# Nanobody interface with a Holdemanella winged helix-turn-helix protein

The starting design is a 125-residue nanobody (VHH) directed at a winged helix-turn-helix domain-containing protein from Holdemanella. All structures and binding outcomes here are computer predictions, not measurements.

Target: MLKENIVDDSYLQFQDILLNKKEETLSCKNIKYQLSKYECSILSLLIRSELNTVPIWLVIEKVWQNMVDVDVKTVSLYISYVNRKLKALDSKAYIKFDEENIELCVNI

Starting design: QVQLVESGGGVVQPGRSLRLSCAASGSISNIKKMGWYRQAPGKQRELVASIYRKNGYINYADSVKGRFTISRDNSKNTMYLQMNSLKPEDTAVYYCYAGVLERRPDGSLIFRAYWGQGTQVTVSS

In silico complex, binder last:
């Protein structure tokens, strides 16, 4: 039996979803969707954050690297893309946001 | 508008320390965070450290953790970067940065990035 020389710790889990950062895929149960780079970065940041909540500033810093002005509507657009994929996966998870914060939440 | 003025750069030997300062002026009440970026020749500008105004949350690049410390003096609207145990790979132009969430006249929000002019840090024997 061959052992792999690389330990893959690219996986992040939240409730019923699994994010693979290396492949940039989001899965729930046995269904998998490809994510764009921005979608993957946003979700990764939310899963790793305390209380699964991040200020919009941190999203822009990590995803857009604060190099240019960023319209907050652009951020909300990518959140809507992730939410559509979460809904298509029939996940309990969803992202809500307001003008200051973004939060990864669970439907009960 | 926000204006940022850096100071404290220079030429130092490896293992030594420098302290950078960034004074903010103008419409500073709208600043949500401040930080330091750096750009080495031939490389993209990268985050070094940032600090959130509201709750003091601090974020460091992995390459500087344990060696650099960001802090602020709220009474002077000044941010500092203490750089210890400097290495040749820390050589770069260091830019002060402020992030401001601004409401446009039409009610929409935009994140605006304000940058200082940059200060050179050179670590060499």
């Amino acid at each position: 039996m061959l052992k792999e020389n690389i330990v893959d710790d690219s996986y992040l889990q939240f409730q019923d979803i699994l994010l693979n950062k290396k492949e940039e895929t989001l899965s729930c149960k046995n269904i998998k969707y490809q994510l764009s780079k921005y979608e993957c970065s946003i979700l990764s940041l939310l899963i790793r954050s305390e209380l699964n909540t991040v200020p919009i500033w941190l999203v822009i810093e990590k995803v857009w690297q604060n190099m240019v002005d960023v319209d907050v509507k652009t951020v909300s657009l990518y959140i809507s893309y992730v939410n559509r994929k979460l809904k298509a996966l029939d996940s309990k998870a969803y992202i809500k946001f307001d003008e200051e914060n973004i939060e990864l939440c669970v439907n009960i | 508008q926000v204006q940022l003025v850096e100071s404290g750069g220079g030429v130092v030997q490896p293992g030594r320390s420098l302290r950078l300062s960034c004074a903010a002026s103008g419409s500073i009440s709208n600043i949500k965070k401040m930080g330091w970026y750096r750009q080495a020749p031939g490389k993209q500008r990268e985050l070094v450290a940032s600090i959130y105004r509201k709750n003091g949350y601090i974020n460091y690049a992995d390459s500087v953790k344990g060696r650099f410390t960001i802090s602020r003096d709220n009474s002077k609207n000044t941010m500092y970067l203490q750089m210890n145990s400097l290495k040749p790979e820390d050589t770069a132009v260091y830019y002060c940065y402020a992030g401001v969430l601004e409401r446009r006249p039409d009610g929409s929000l935009i994140f605006r990035a304000y940058w200082g002019q940059g200060t050179q840090v050179t670590v060499s024997s």

Numbering is sequential along each chain, with no antibody scheme.

The binder's K32, K33 and Y52 gather around W57 on a target helix, and K33 forms a salt bridge with target E61. In CDR3, F111 rests against target W57 and I60, while the backbones of L109, F111 and A113 hydrogen-bond to target V72, V70 and D69. The binder's R103, R104 and R112 pair with target E99, D71 and D69, respectively. Framework Y37 and R45 reach target N66 and M67.

Each candidate is compared with the parent sequence, the best design up to that point.

## Around target W57 and E61

The predicted annotation for I58→T + V100→T is affinity-enhancing. Neither binder position holds a steady target contact before or after, and binder R45 leaves target M67. Threonine keeps a branched shape while adding polarity, but the contacts do not explain the gain. This candidate becomes the parent sequence.

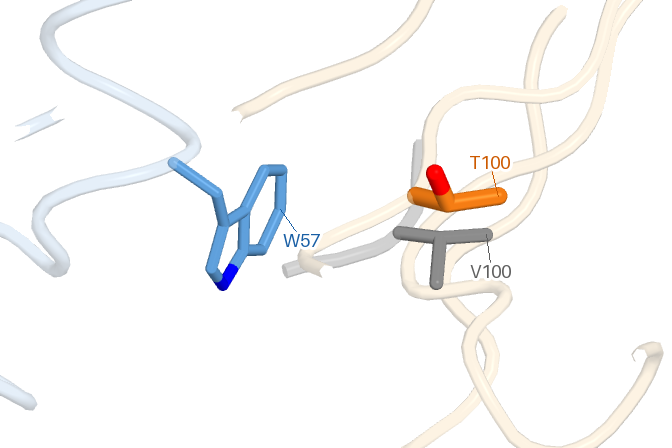
V100→T near target W57, with the old side chain gray, the new one orange and target residues blue. Throughout, dashed lines are the polar contacts of just the one model drawn; the description keeps to bonds found in a majority of the models.

Introduce K33→R and the model gives an improvement in binding. Arginine keeps the salt bridge to target E61 and the contact with W57, and binder F111 now reaches E61 too. Its flat guanidinium group may suit a site with both a carboxylate and an aromatic ring. R33 is carried forward.

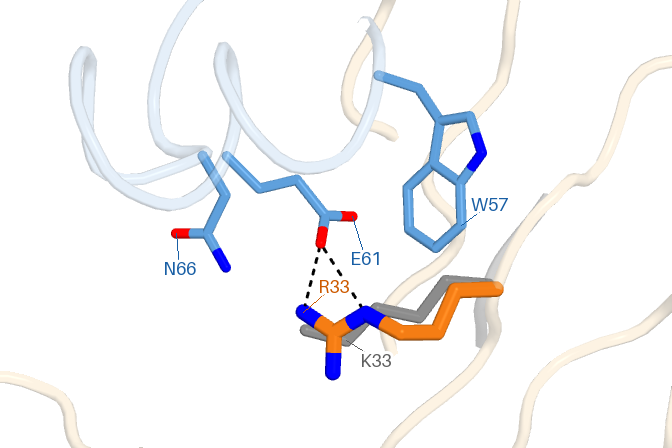
K33→R with target W57, E61 and N66.

For this binder, R33→G + R104→Y is predicted to hinder binding severely. Glycine only grazes target W57, and tyrosine finds no steady partner, so the salt bridges to target E61 and D71 both disappear. New contacts from binder L47, S50 and Y52 apparently cannot compensate. Either mutation could be responsible, and neither is kept.

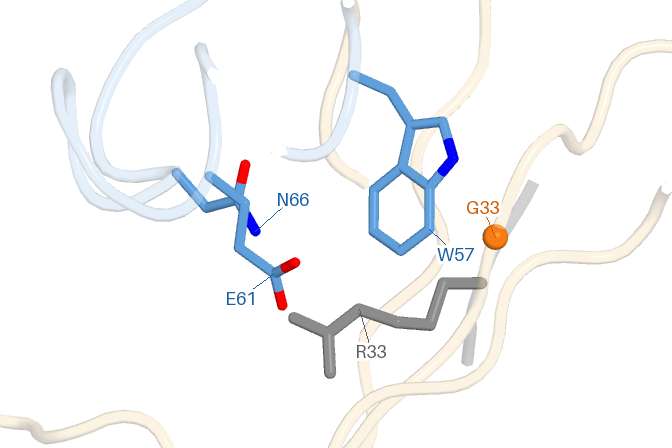
R33→G with target W57, E61 and N66.

With F111→Y, the binder's computed affinity holds about steady. The ring still lies against target W57, I60 and E61, and the backbone bond to V70 survives. Tyrosine adds a hydrogen bond to E61, which may do little more than replace one to water. The parent sequence keeps F111.

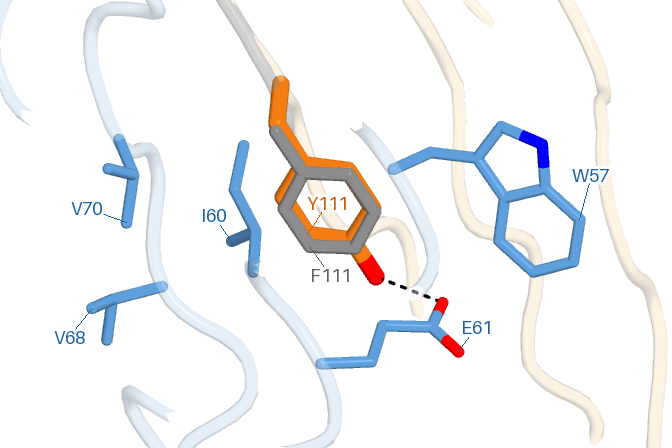
F111→Y with target W57, I60, E61, V68 and V70.

## The charged contacts

R33→K + R112→Q greatly weakens predicted binding. The model cannot place this candidate reliably, so its contacts are unknown. The same sequence with R112 intact docked earlier, which points to the glutamine: being neutral, it cannot replace the salt bridge to target D69. The pair is dropped.

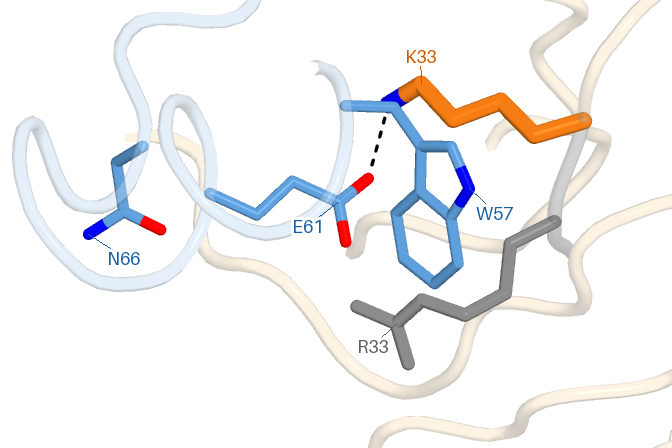
R33→K with target W57, E61 and N66.

In the model, R33→Y + R103→K is roughly affinity-neutral. Tyrosine lies against target W57 and L58, lysine has no steady partner, and the arginines' salt bridges to target E61 and E99 are gone. The pose shifts, letting binder K32 pair with target E100 and Y37 hydrogen-bond to E61, which may offset the losses. The parent sequence stands.

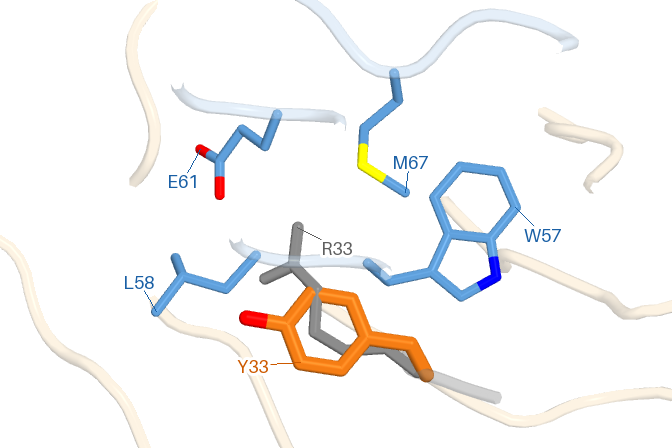
R33→Y with target W57, L58, E61 and M67, the old binder overlaid on the new pose.

Introduce Y52→F + L101→Y + R103→Y and the result is a steep decline in predicted binding. The binder docks differently. F52 extends from target W57 to E61 and N66. Position 101, once only brushing target I56, V72 and E99, now meets L58, K62 and E61, while position 103 trades its E99 salt bridge for a hydrogen bond to K62. The bulky new rings may fit the original arrangement poorly, but no mutation is isolated. All are discarded.

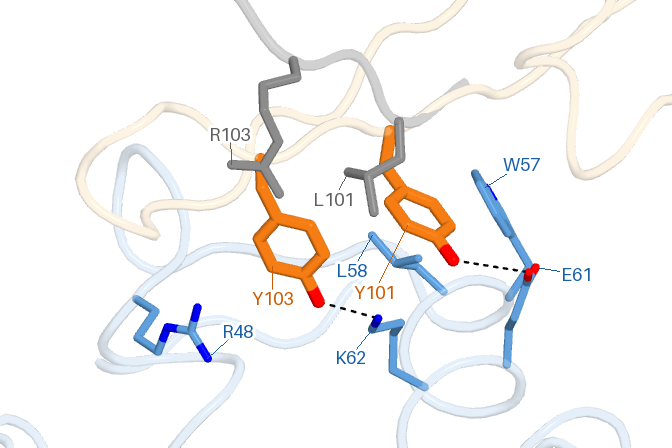
L101→Y + R103→Y with target W57, L58, E61 and K62, the old binder overlaid on the new pose.

R103→K + I110→V is expected to hinder binding badly. Lysine again fails to hold target E99, while the smaller valine still touches D71. Binder Y37 also loses its hydrogen bond to target N66. R103→K was tolerated alongside Y33, so the missing salt bridge is an incomplete explanation. The candidate is set aside.

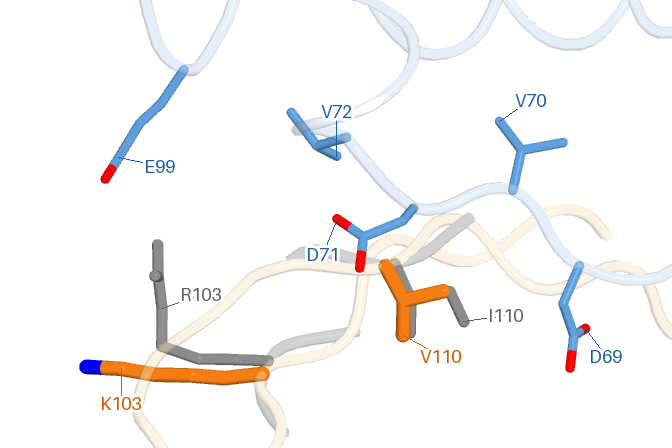
R103→K + I110→V with target D69, V70, D71, V72 and E99.

## CDR1, CDR3 and the target's hydrophobic patch

When the binder is modified through K32→I, its predicted affinity falls sharply. Isoleucine still touches target W57, but binder F111 loses W57 and E61, and Y97 loses E61. A branched side chain in place of flexible lysine may disturb how neighboring residues settle on the helix. K32 stays.

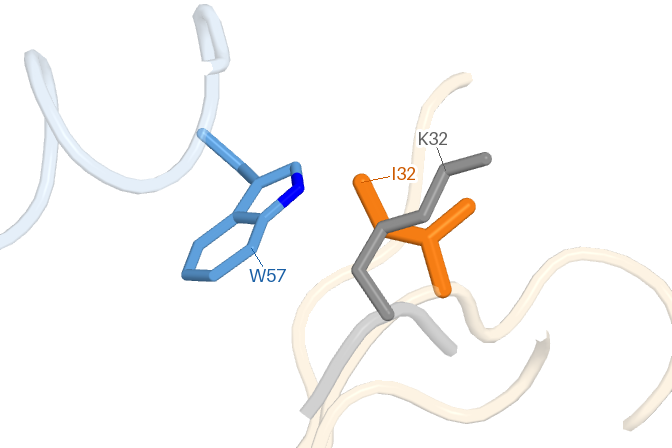
K32→I beside target W57.

G99→N + L109→T + F111→N drastically weakens modelled binding. No dependable pose emerges. In the parent sequence, G99 skims target E61, L109 covers V72 and E99, and F111 covers W57, I60 and E61. Smaller polar residues at 109 and 111 plausibly remove needed hydrophobic surface, though the added bulk at 99 could also matter. None is retained.

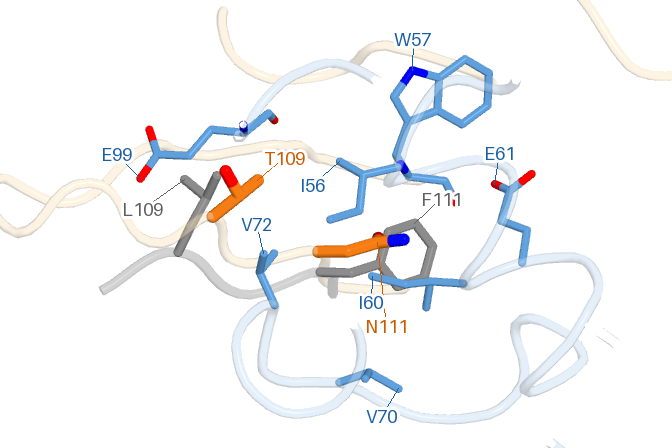
L109→T + F111→N, overlaid on the earlier pose, with target I56, W57, I60, V72 and E99.

The computed annotation for R33→V + I110→V + F111→Y is affinity-enhancing. The pose shifts, and Y111 nestles among target I56, W57, I60, V70, V72 and V75. It keeps its backbone bond to V70 and gains a hydrogen bond to the backbone of E99, an environment well suited to a ring with a polar tip. V33 retains target W57 without the E61 salt bridge, and V110 moves from D71 to D69. Binder K32 pairs with target E100, while R103 releases E99. Since F111→Y alone changed little, the gain seems to depend on the combination. This becomes the parent sequence.

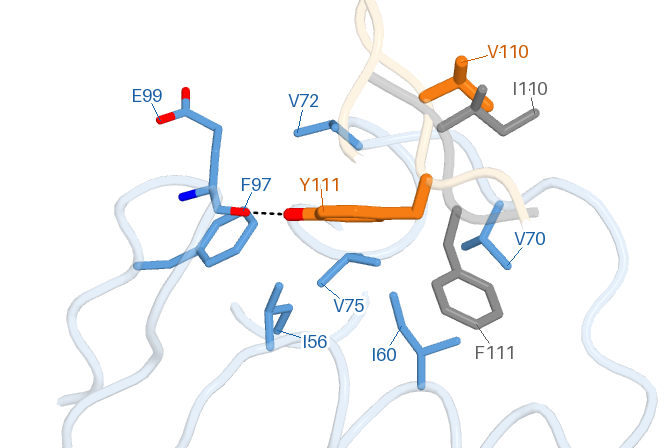
I110→V + F111→Y with target I56, I60, V70, V72, V75 and E99.

Introduce G99→A and predicted binding declines steeply. Alanine presses against target W57, which glycine only brushed. Binder K32 loses its packing against target W57 and E100, and Y52 loses its hydrogen bond to E61. Even a methyl group seems to crowd this spot, so glycine stays.

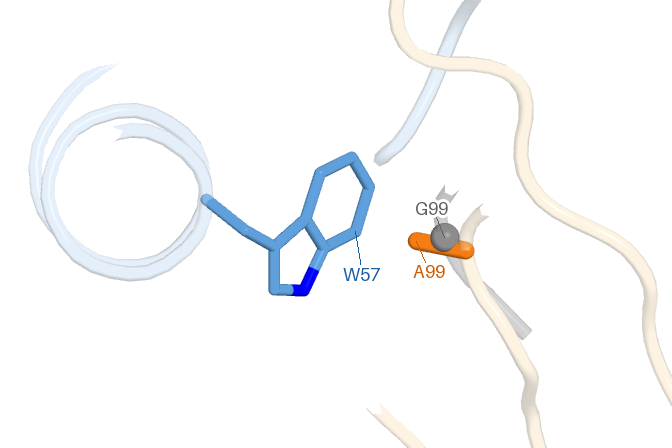
G99→A beside target W57.

## CDR2 and the aromatic contacts

For this binder, Y52→M + Y111→V + R112→Q strongly hinders predicted binding. Methionine keeps target W57 and L58 but loses P55 and E61. Valine still touches W57, I60 and V72 but no longer reaches I56 or V75, and the hydrogen bonds to V70 and E99 vanish. Glutamine gives up D69. Binder R104 and L109 also lose their bonds to target D71 and V72, suggesting that CDR3 loosens as a whole. The parent sequence is unchanged.

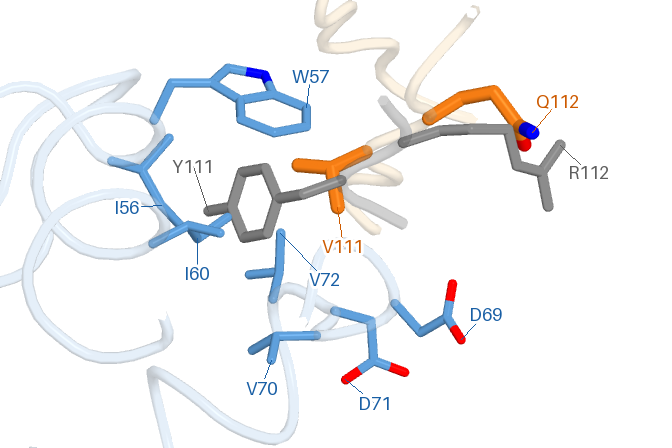
Y111→V + R112→Q with target I56, W57, I60, D69 and V72.

With the binder modified through Y57→H, expected affinity stays about level. Tyrosine lay against target M1 and L58, whereas histidine has no steady contact. This contact therefore appears to contribute little. Y57 remains.

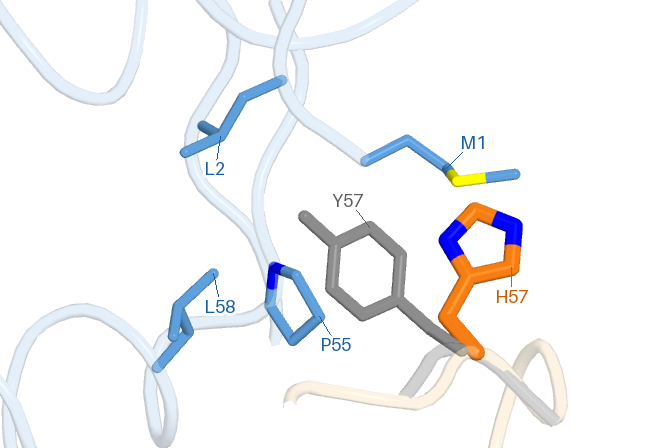
Binder Y57→H with target M1, L2, P55 and L58.

Y52→W + Y111→N substantially weakens predicted binding. The model finds no trustworthy placement. Tryptophan may be too large for the site by target P55, W57, L58 and E61, and asparagine is probably too small and polar for the pocket Y111 fills. Their effects cannot be separated, and both are dropped.

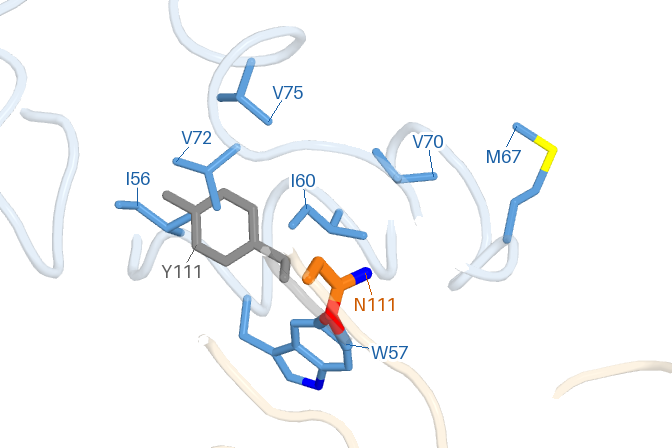
Y111→N with target I56, W57, I60, V70, V72 and V75.

Y97→H + G99→D + R104→Y is annotated as strongly affinity-reducing in the model. Here too the pose is unresolved. The mutations alter a tyrosine that contacts target E61 and M67, put an acid in the tight space by W57, and remove the partner of D71. Any of these could be costly, and none is carried forward.

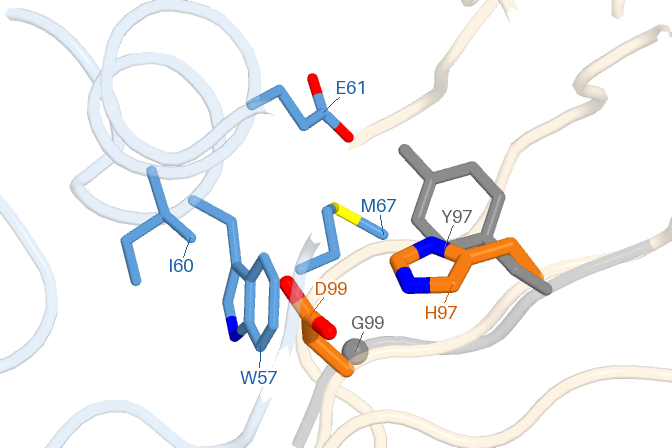
Y97→H + G99→D, overlaid on the earlier pose, with target W57, I60, E61 and M67.

## The complex

The best design overall carries K33→V + I58→T + V100→T + I110→V + F111→Y. Its interface is confidently modelled, and it is predicted to bind far better than the starting design.

Final design: QVQLVESGGGVVQPGRSLRLSCAASGSISNIKVMGWYRQAPGKQRELVASIYRKNGYTNYADSVKGRFTISRDNSKNTMYLQMNSLKPEDTAVYYCYAGTLERRPDGSLVYRAYWGQGTQVTVSS

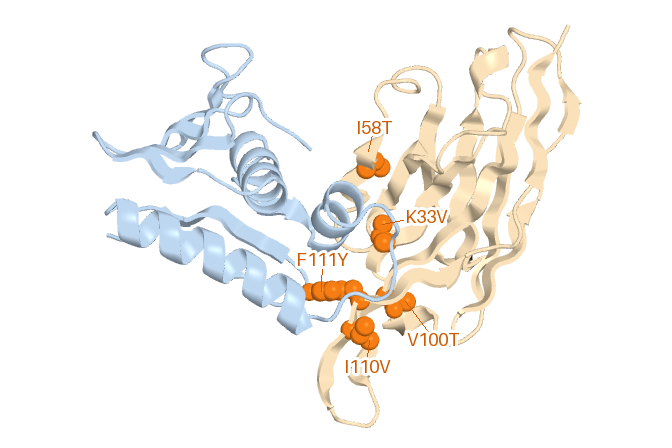
The final complex, with the target pale blue, the binder pale orange and side chains that differ from the start as orange spheres.

## What the target wants

The predictions favor an aromatic residue at binder position 111, with tyrosine filling the pocket lined by target I56, I60, V72 and V75 when combined with V33 and V110. The backbones of L109 and Y111 hold that stretch of CDR3 against target V72 and V70.

Around target W57, they favor lysine at binder position 32, glycine at 99 and a side chain at 33 that touches the ring and need not be charged. Binder S50, Y52 and Y97 supply hydrogen bonds to target E61. Positive residues suit the acidic rim, where binder K32, R104 and R112 meet target E100, D71 and D69. Binder position 57 appears more forgiving.

The clearest things to avoid are isoleucine at 32 and added bulk at 99. Small side chains at 111, replacing Y52, and removing the charge at 104 or 112 also accompany large predicted losses, though always alongside other mutations.